The starting design was a nanobody that sat against ClpS, the ATP-dependent Clp protease adaptor protein from Bacteroidota, using all three CDR loops and part of its framework.

The target sequence: MNTPHIHIYAAVKPEEEHDVDVLTDVQQPWSLIVWNDEVNTFDWVIETLVDVCGHSEEQAEQCALMIHFKGKYAVKNGDYDTLKPMCDAITERGIGATVETVADK

The starting nanobody: EVQLVESGGGLVKPGGSLRLSCAASGFTLSNYVNAWFRQAPGKEREFVSAISTGGVTLYADSVKGRFTISRDNAKNSLYLQMNSLRAEDTAVYYCAAGPSDRLSGKMDYWGQGTLVTVSS

Structure prediction before any mutation:
Amino acid sequence: MNTPHIHIYAAVKPEEEHDVDVLTDVQQPWSLIVWNDEVNTFDWVIETLVDVCGHSEEQAEQCALMIHFKGKYAVKNGDYDTLKPMCDAITERGIGATVETVADK
Amino acid sequence: EVQLVESGGGLVKPGGSLRLSCAASGFTLSNYVNAWFRQAPGKEREFVSAISTGGVTLYADSVKGRFTISRDNAKNSLYLQMNSLRAEDTAVYYCAAGPSDRLSGKMDYWGQGTLVTVSS
Repeated sequence: MNTPHIHIYAAVKPEEEHDVDVLTDVQQPWSLIVWNDEVNTFDWVIETLVDVCGHSEEQAEQCALMIHFKGKYAVKNGDYDTLKPMCDAITERGIGATVETVADK
Repeated sequence: EVQLVESGGGLVKPGGSLRLSCAASGFTLSNYVNAWFRQAPGKEREFVSAISTGGVTLYADSVKGRFTISRDNAKNSLYLQMNSLRAEDTAVYYCAAGPSDRLSGKMDYWGQGTLVTVSS
């Protein structure tokens, strides 16, 4: 009973699937995703990211550009307990956000 | 009348360099988010690079490190310096300007495009 099926991902199927290996996913970091919508302004999103996530104004503006051109962007990675309050604060401001597991590329 | 006019396209060998220009008339380019897009034959138009009203830049992963976007506010012009060109960069390149006040993903103005061909 070896555990060679790591990520993997790529060429062979995933997994294996085998029994679900929940323990290999325990350390996967989470992402705070901010979603584009047609209502929010650049300035409001930038202000929110500075205030809630602690980004510099330049980092926040770059995130806003990614959200604008790609429809969404992972603005911060971390553990769930850190990101969830930030997500709630962002959504309270009327900006779409979710906390999601970091997907393999 | 509002116009964006691209120039500087042409034929270049792989590994070469080319500089695209985009002259805006009828509006002030720096009041908008400015961007370059490209469309290869048979493919969808894709994002290349952008510069915000405050000068913050963004690049698609495929061009990062090889392309540089810049804006000259005095000339009301946008530029794309393209280095280390590859065959995959062959496309019609479009200049675009979009609203700086909302995250809609839409661009208000588009140029007519300039063709870049990278070929031995």

Residues are numbered sequentially along each chain, not by an antibody scheme. All structures and effects on binding were computed, and none was measured.

The binder's V33, A35, F37, F47, A50 and M107 gathered around the target's F69. In CDR2, S52, V56, T57 and L58 lay along the helical stretch bearing the target's E61, Q62, L65 and M66. From CDR3, L103 reached in among the target's T41, F42, V45, A64, I67 and H68.

We begin in CDR3 with R102H. The binder's arginine only brushed the target's E38, N40, T41, F42 and H68. For this substitution, the model expected binding to rise. The histidine rested against the target's E38 and V39 and hydrogen-bonded to the E38 backbone, while the binder's K106 gained a backbone hydrogen bond to the target's H68. A compact ring probably suited this loop better than a long, flexible chain. This variant became the running best.

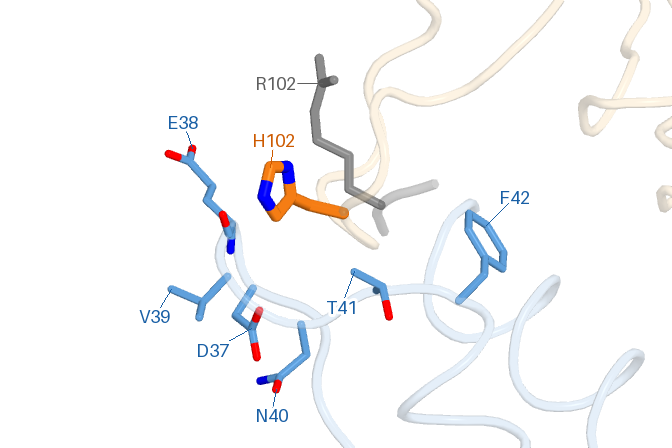
R102H beside target residues D37 to F42, with the old side chain gray, the new one orange and the target's residues blue. The close-ups each come from a single predicted structure, whose polar contacts are dashed; some don't hold up in repeat predictions, and the text doesn't count them.

Next door, L103K replaced the leucine that lay among the target's F42, V45, A64 and I67, its backbone bonded to those of D37 and N40. Carrying lysine, the nanobody was predicted to be a weaker binder than the running best. It could not be placed reliably on the target, though a charge would plausibly be costly in so hydrophobic a pocket. Leucine stayed.

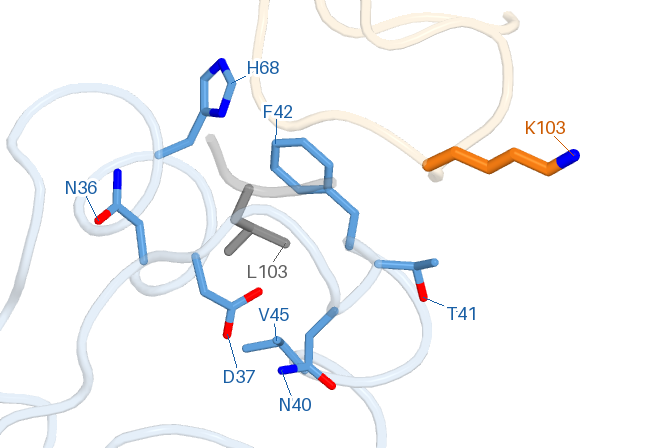
L103K, laid onto the earlier design's pose, near the target's D37, N40, F42, V45 and H68.

L103I put an isomer of leucine into the same pocket. Were the binder to take it on, the model indicated, binding would be about unchanged. Isoleucine kept both backbone bonds and traded the target's T41 and F42 for contact with N40, and the binder's S104 gained a backbone bond to the target's H68. Similar hydrophobic bulk seemed to serve equally well, and the substitution was not carried forward.

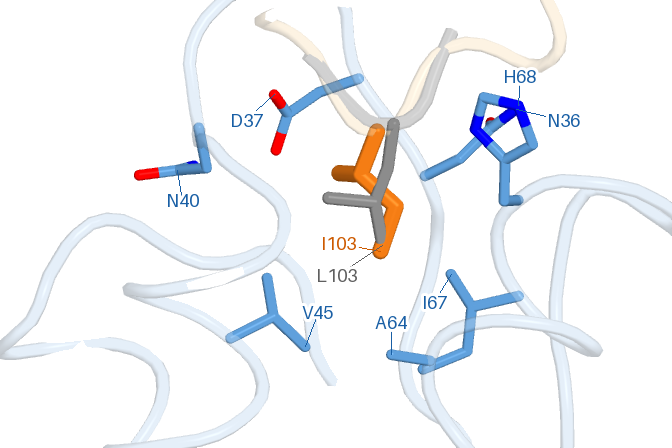
L103I among the target's N40, V45, A64, I67 and H68.

L103Y offered that pocket an aromatic ring in place of leucine. The computed effect on binding was roughly neutral. Tyrosine still met the target's F42, V45, I67 and H68, and hydrogen-bonded to D37 and the backbone of W35. However, leucine's backbone pairing was gone, and the binder's H102 no longer rested on the target's E38. Gains and losses may have cancelled, and leucine remained.

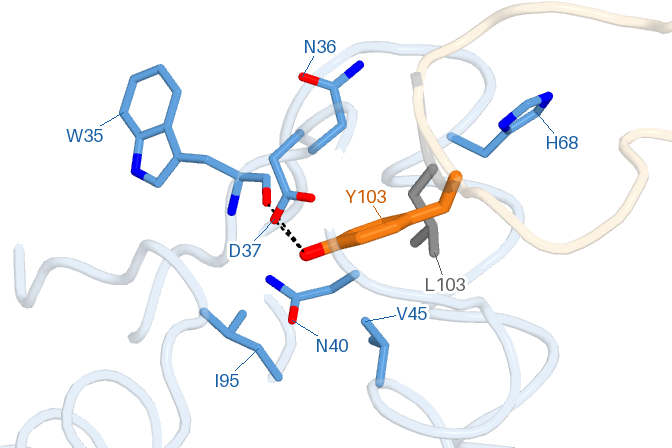
L103Y with the target's W35, N36, D37, N40, V45 and H68.

Over in CDR2, S52R replaced a serine that hydrogen-bonded to the target's E61 and touched L65. This made predicted binding weaker. Yet the arginine formed salt bridges with the target's D43 and E61 and lay against F42 and L65, although the binder's V56 lost the target's Q62. The contacts do not readily explain the result; perhaps the salt bridges failed to repay the cost of ordering and desolvating an arginine. Serine was kept.

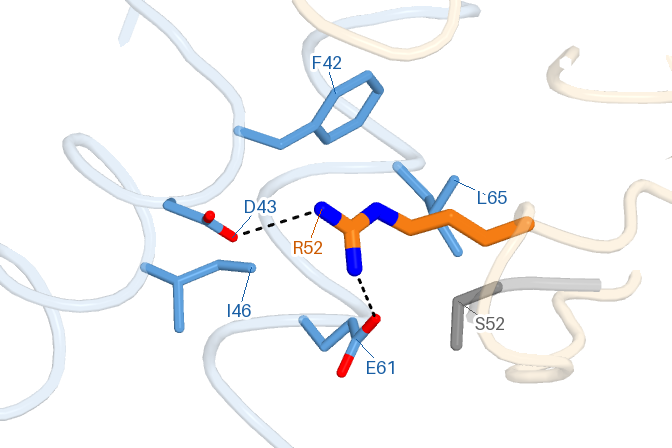
S52R with the target's F42, D43, E61 and L65.

G105R added a long side chain to a CDR3 glycine whose backbone bonded to the target's H68. The variant's affinity was estimated to be lower than that of the running best. Arginine merely grazed the target's N36, H68 and G71, the hydrogen bond disappeared, and the binder's L103 lost its hold on the target's D37, T41 and V45. The side chain probably displaced the loop, and it was left out.

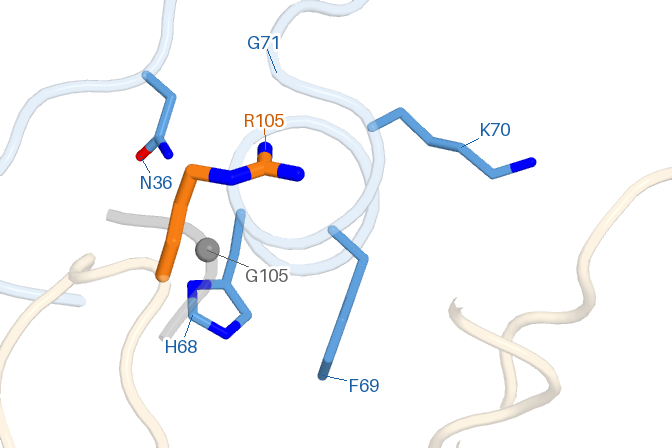
G105R near the target's N36, H68 and G71.

A50G removed a CDR2 methyl group that rested on the target's F69. Here the model expected binding to fall. Glycine hardly reached the ring, and the binder's K106 lost its backbone bond to the target's H68. Even one methyl apparently helped to enclose F69, so alanine stayed.

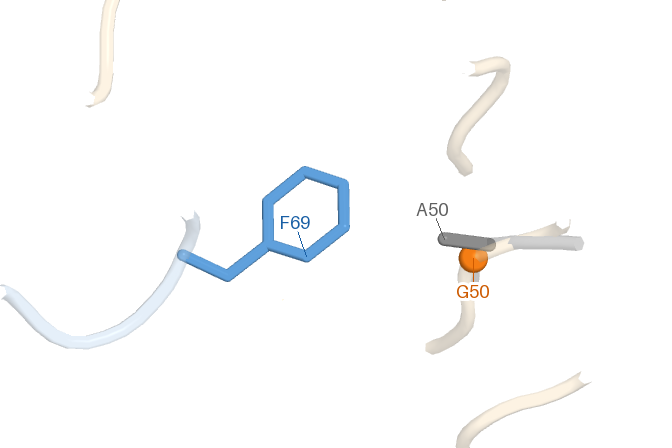
A50G beside the target's F69.

A35V enlarged another alanine touching the target's F69, this one in CDR1. With valine there, the nanobody was predicted to be a far weaker binder than the running best. No dependable structure of the complex emerged, so crowding of F69 could only be a guess. The variant was set aside.

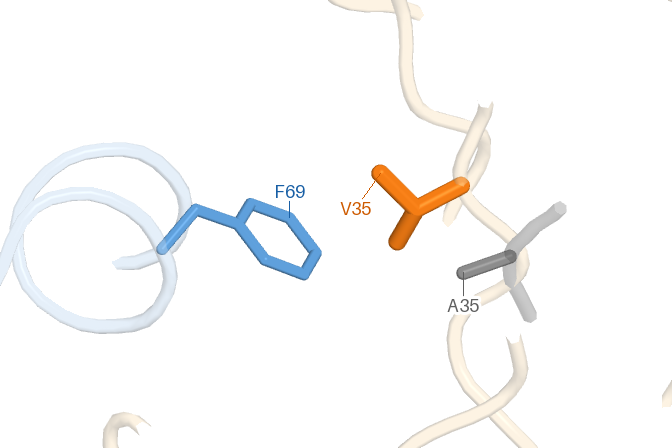
A35V beside the target's F69.

S100T added a methyl group to a CDR3 serine that had no consistent contact with the target. Were the binder to adopt it, the computed result would be an improvement in binding. Threonine leaned on the target's F42 and paired with it backbone to backbone, and the backbones of the binder's L103 and S104 gained bonds to the target's N36. In exchange, the binder's H102 lost the target's V39, and K106 its bond to the target's H68. The branched side chain may have steadied the loop against F42. S100T joined R102H in the running best.

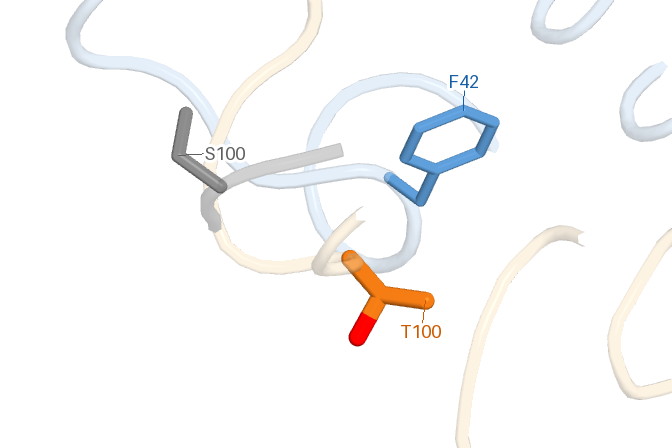
S100T beside the target's F42, with the earlier binder laid onto the variant's pose.

L103N put a small amide in place of the pocket leucine, whose backbone now bonded to the target's N36, D37 and N40. The prediction was strongly unfavorable. The model could not settle on a placement for this variant. Taken with lysine, isoleucine and tyrosine, the result suggested that the pocket needed a sizeable, uncharged, largely nonpolar side chain. Leucine was retained.

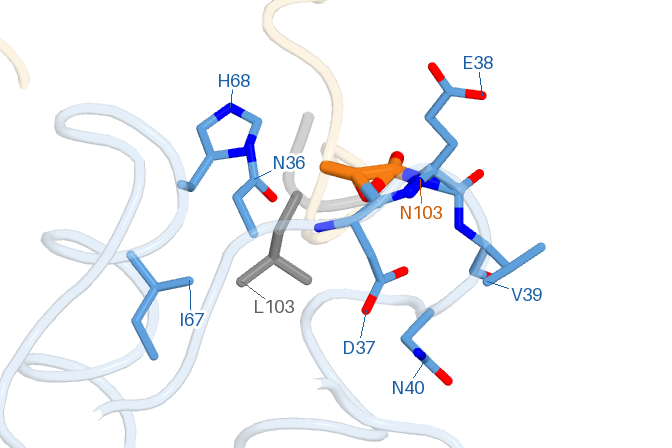
L103N near the target's N36 to N40, I67 and H68.

L58I reshaped a CDR2 leucine lying on the target's L65 and M66. It made modelled binding stronger. Isoleucine held both contacts and also reached the target's Q62, so branching closer to the backbone probably fitted this helical surface more closely. The running best now carried R102H, S100T and L58I.

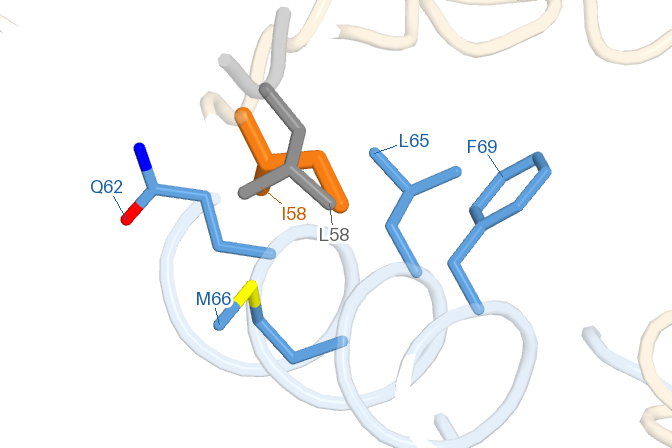
L58I with the target's Q62, L65, M66 and F69.

Nearby, V56K replaced a binder valine that touched the target's E58, E61, Q62 and L65. This variant's estimated affinity was below that of the running best. Lysine kept only E61 and Q62 and formed no salt bridge, despite the neighboring glutamates. It seemed to give up nonpolar contact for nothing in return, and valine stayed.

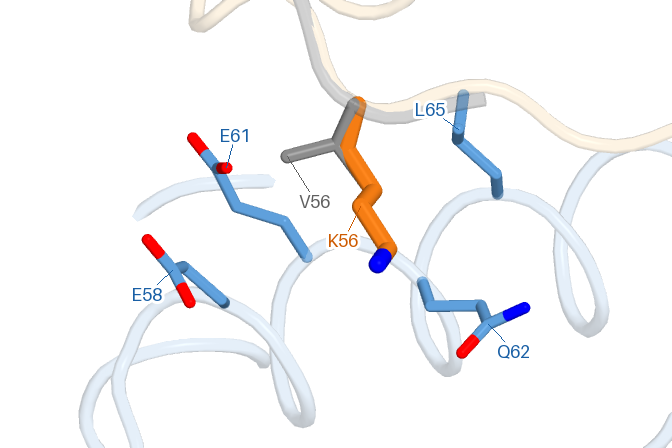
V56K with the target's E58, E61, Q62 and L65.

A35V then came up on the updated running best, where the alanine still touched the target's F69. The model expected binding to fall sharply. Valine did contact F69, but the binder's T100 lost both its backbone bond and its packing with the target's F42, and the binder's S52 no longer pressed against the target's E61. Extra bulk here probably shifted the nanobody enough to loosen distant contacts. Alanine was kept.

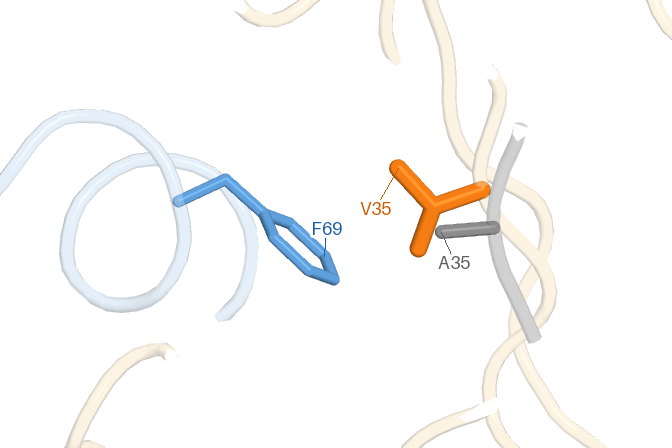
A35V in the updated binder, next to the target's F69.

L103I also returned, with leucine still seated among the target's F42, V45, A64 and I67. Carrying isoleucine, the nanobody was predicted to bind much like the running best. The backbone pairing with the target's D37 and N40 survived, as did most pocket contacts, though the T41 contact and the bond to N36 went. The pocket again appeared to accept either isomer, and leucine stayed.

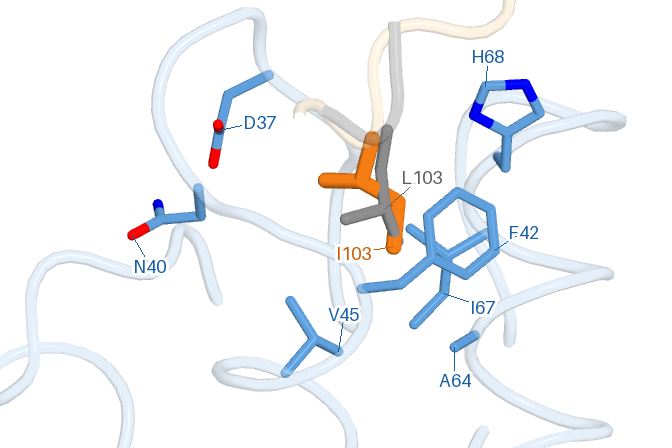
L103I among the target's D37, N40, F42, V45, A64, I67 and H68.

T57S trimmed a CDR2 threonine that by now only skimmed the target's Q62. Were the binder to take on serine, the expected result would be essentially no change in binding. Serine skimmed Q62 just as lightly, suggesting that the methyl group contributed little. The substitution was not adopted.

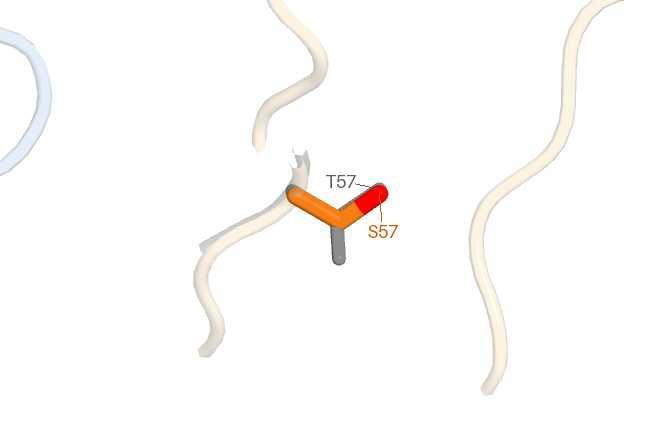
T57S, with no target residue close enough to be drawn.

G105N replaced the CDR3 glycine, now paired backbone to backbone with the target's H68. The computed effect was highly unfavorable. Asparagine scarcely met H68, the binder's V33 and T100 lost a contact and a backbone bond, respectively, with the target's F42, and the binder's S52 lost its packing against the target's E61. As with arginine, the likely lesson was that the loop needed glycine's small size or backbone freedom. Glycine remained.

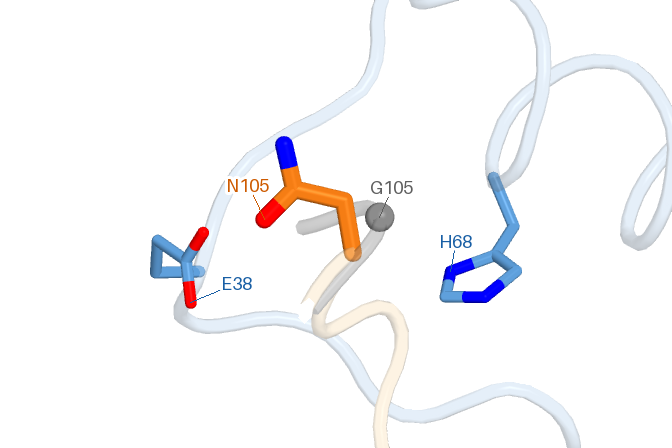
G105N near the target's E38 and H68.

S104P changed a CDR3 serine that touched the target's E38 and shared a backbone hydrogen bond with D37. It made predicted binding far weaker. Proline lay against the target's H68 instead, and the binder's H102 and L103 lost, respectively, contact with the target's E38 and bonds to its N36 and N40. Lacking an amide hydrogen and restricting the backbone, proline probably broke the pairing between the two loops. It was not kept.

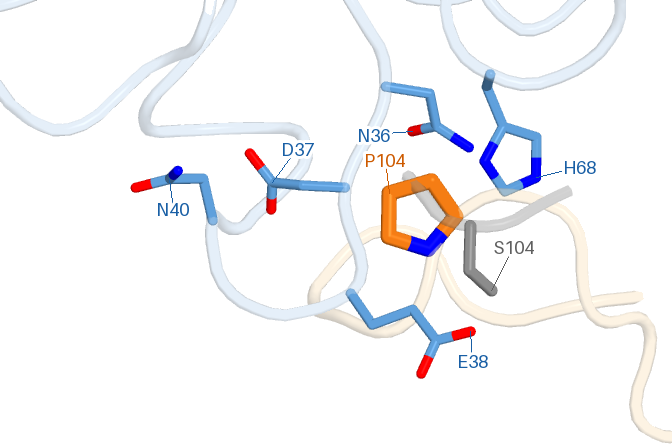
S104P with the target's N36, D37, E38, N40 and H68.

S104D put a negative charge on that same position, beside the target's D37 and E38. The variant's affinity was estimated to be close to that of the running best. Aspartate preserved the D37 backbone bond and the E38 contact, although the binder's L103 lost its bond to the target's N36. The backbone seemed to matter more here than the side chain, and serine stayed.

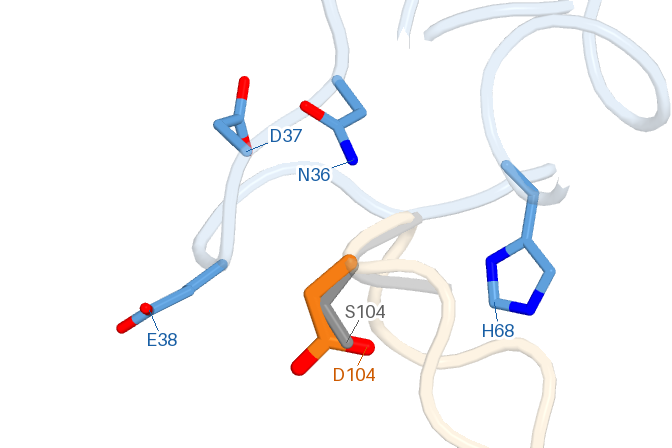
S104D with the target's N36, D37, E38 and H68.

The best design overall therefore carried L58I, S100T and R102H. It was predicted to bind far better than the start, with a confidently modelled interface.

Its sequence: EVQLVESGGGLVKPGGSLRLSCAASGFTLSNYVNAWFRQAPGKEREFVSAISTGGVTIYADSVKGRFTISRDNAKNSLYLQMNSLRAEDTAVYYCAAGPTDHLSGKMDYWGQGTLVTVSS

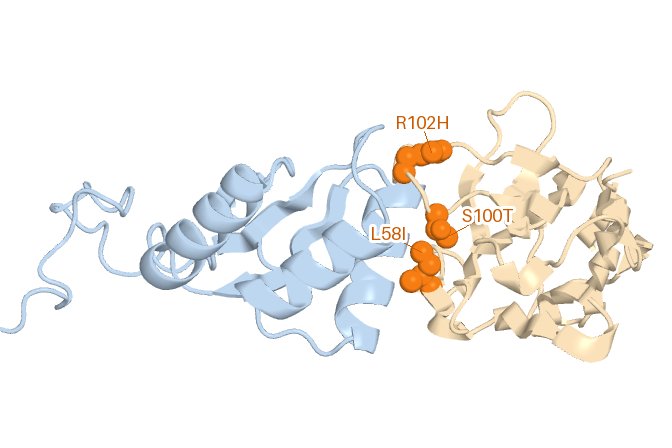
The whole final complex, with the target pale blue, the binder pale orange and the side chains that differ from the start as orange spheres.

So what did this target want from a binder? Around the target's F69, the predictions favored a close-fitting hydrophobic cradle of the binder's V33, A35, F37, F47, A50 and M107, with neither added bulk at 35 nor a missing methyl at 50. Along the target's helix from E58 to M66, they favored a small hydrogen-bonding serine at binder position 52 and branched nonpolar side chains at 56 and 58. Long, positively charged residues at 52 and 56 fared worse, however inviting the target's acidic residues looked.

In CDR3, the predictions favored threonine at 100 against the target's F42, histidine at 102 against its E38, and a substantial hydrophobic residue at 103, where leucine, isoleucine and tyrosine all served. They also favored a backbone free to hydrogen-bond with the target's D37, N40, F42 and H68. On those predictions, the things to avoid were a charged or small polar residue at 103, proline at 104, and giving up the glycine at 105.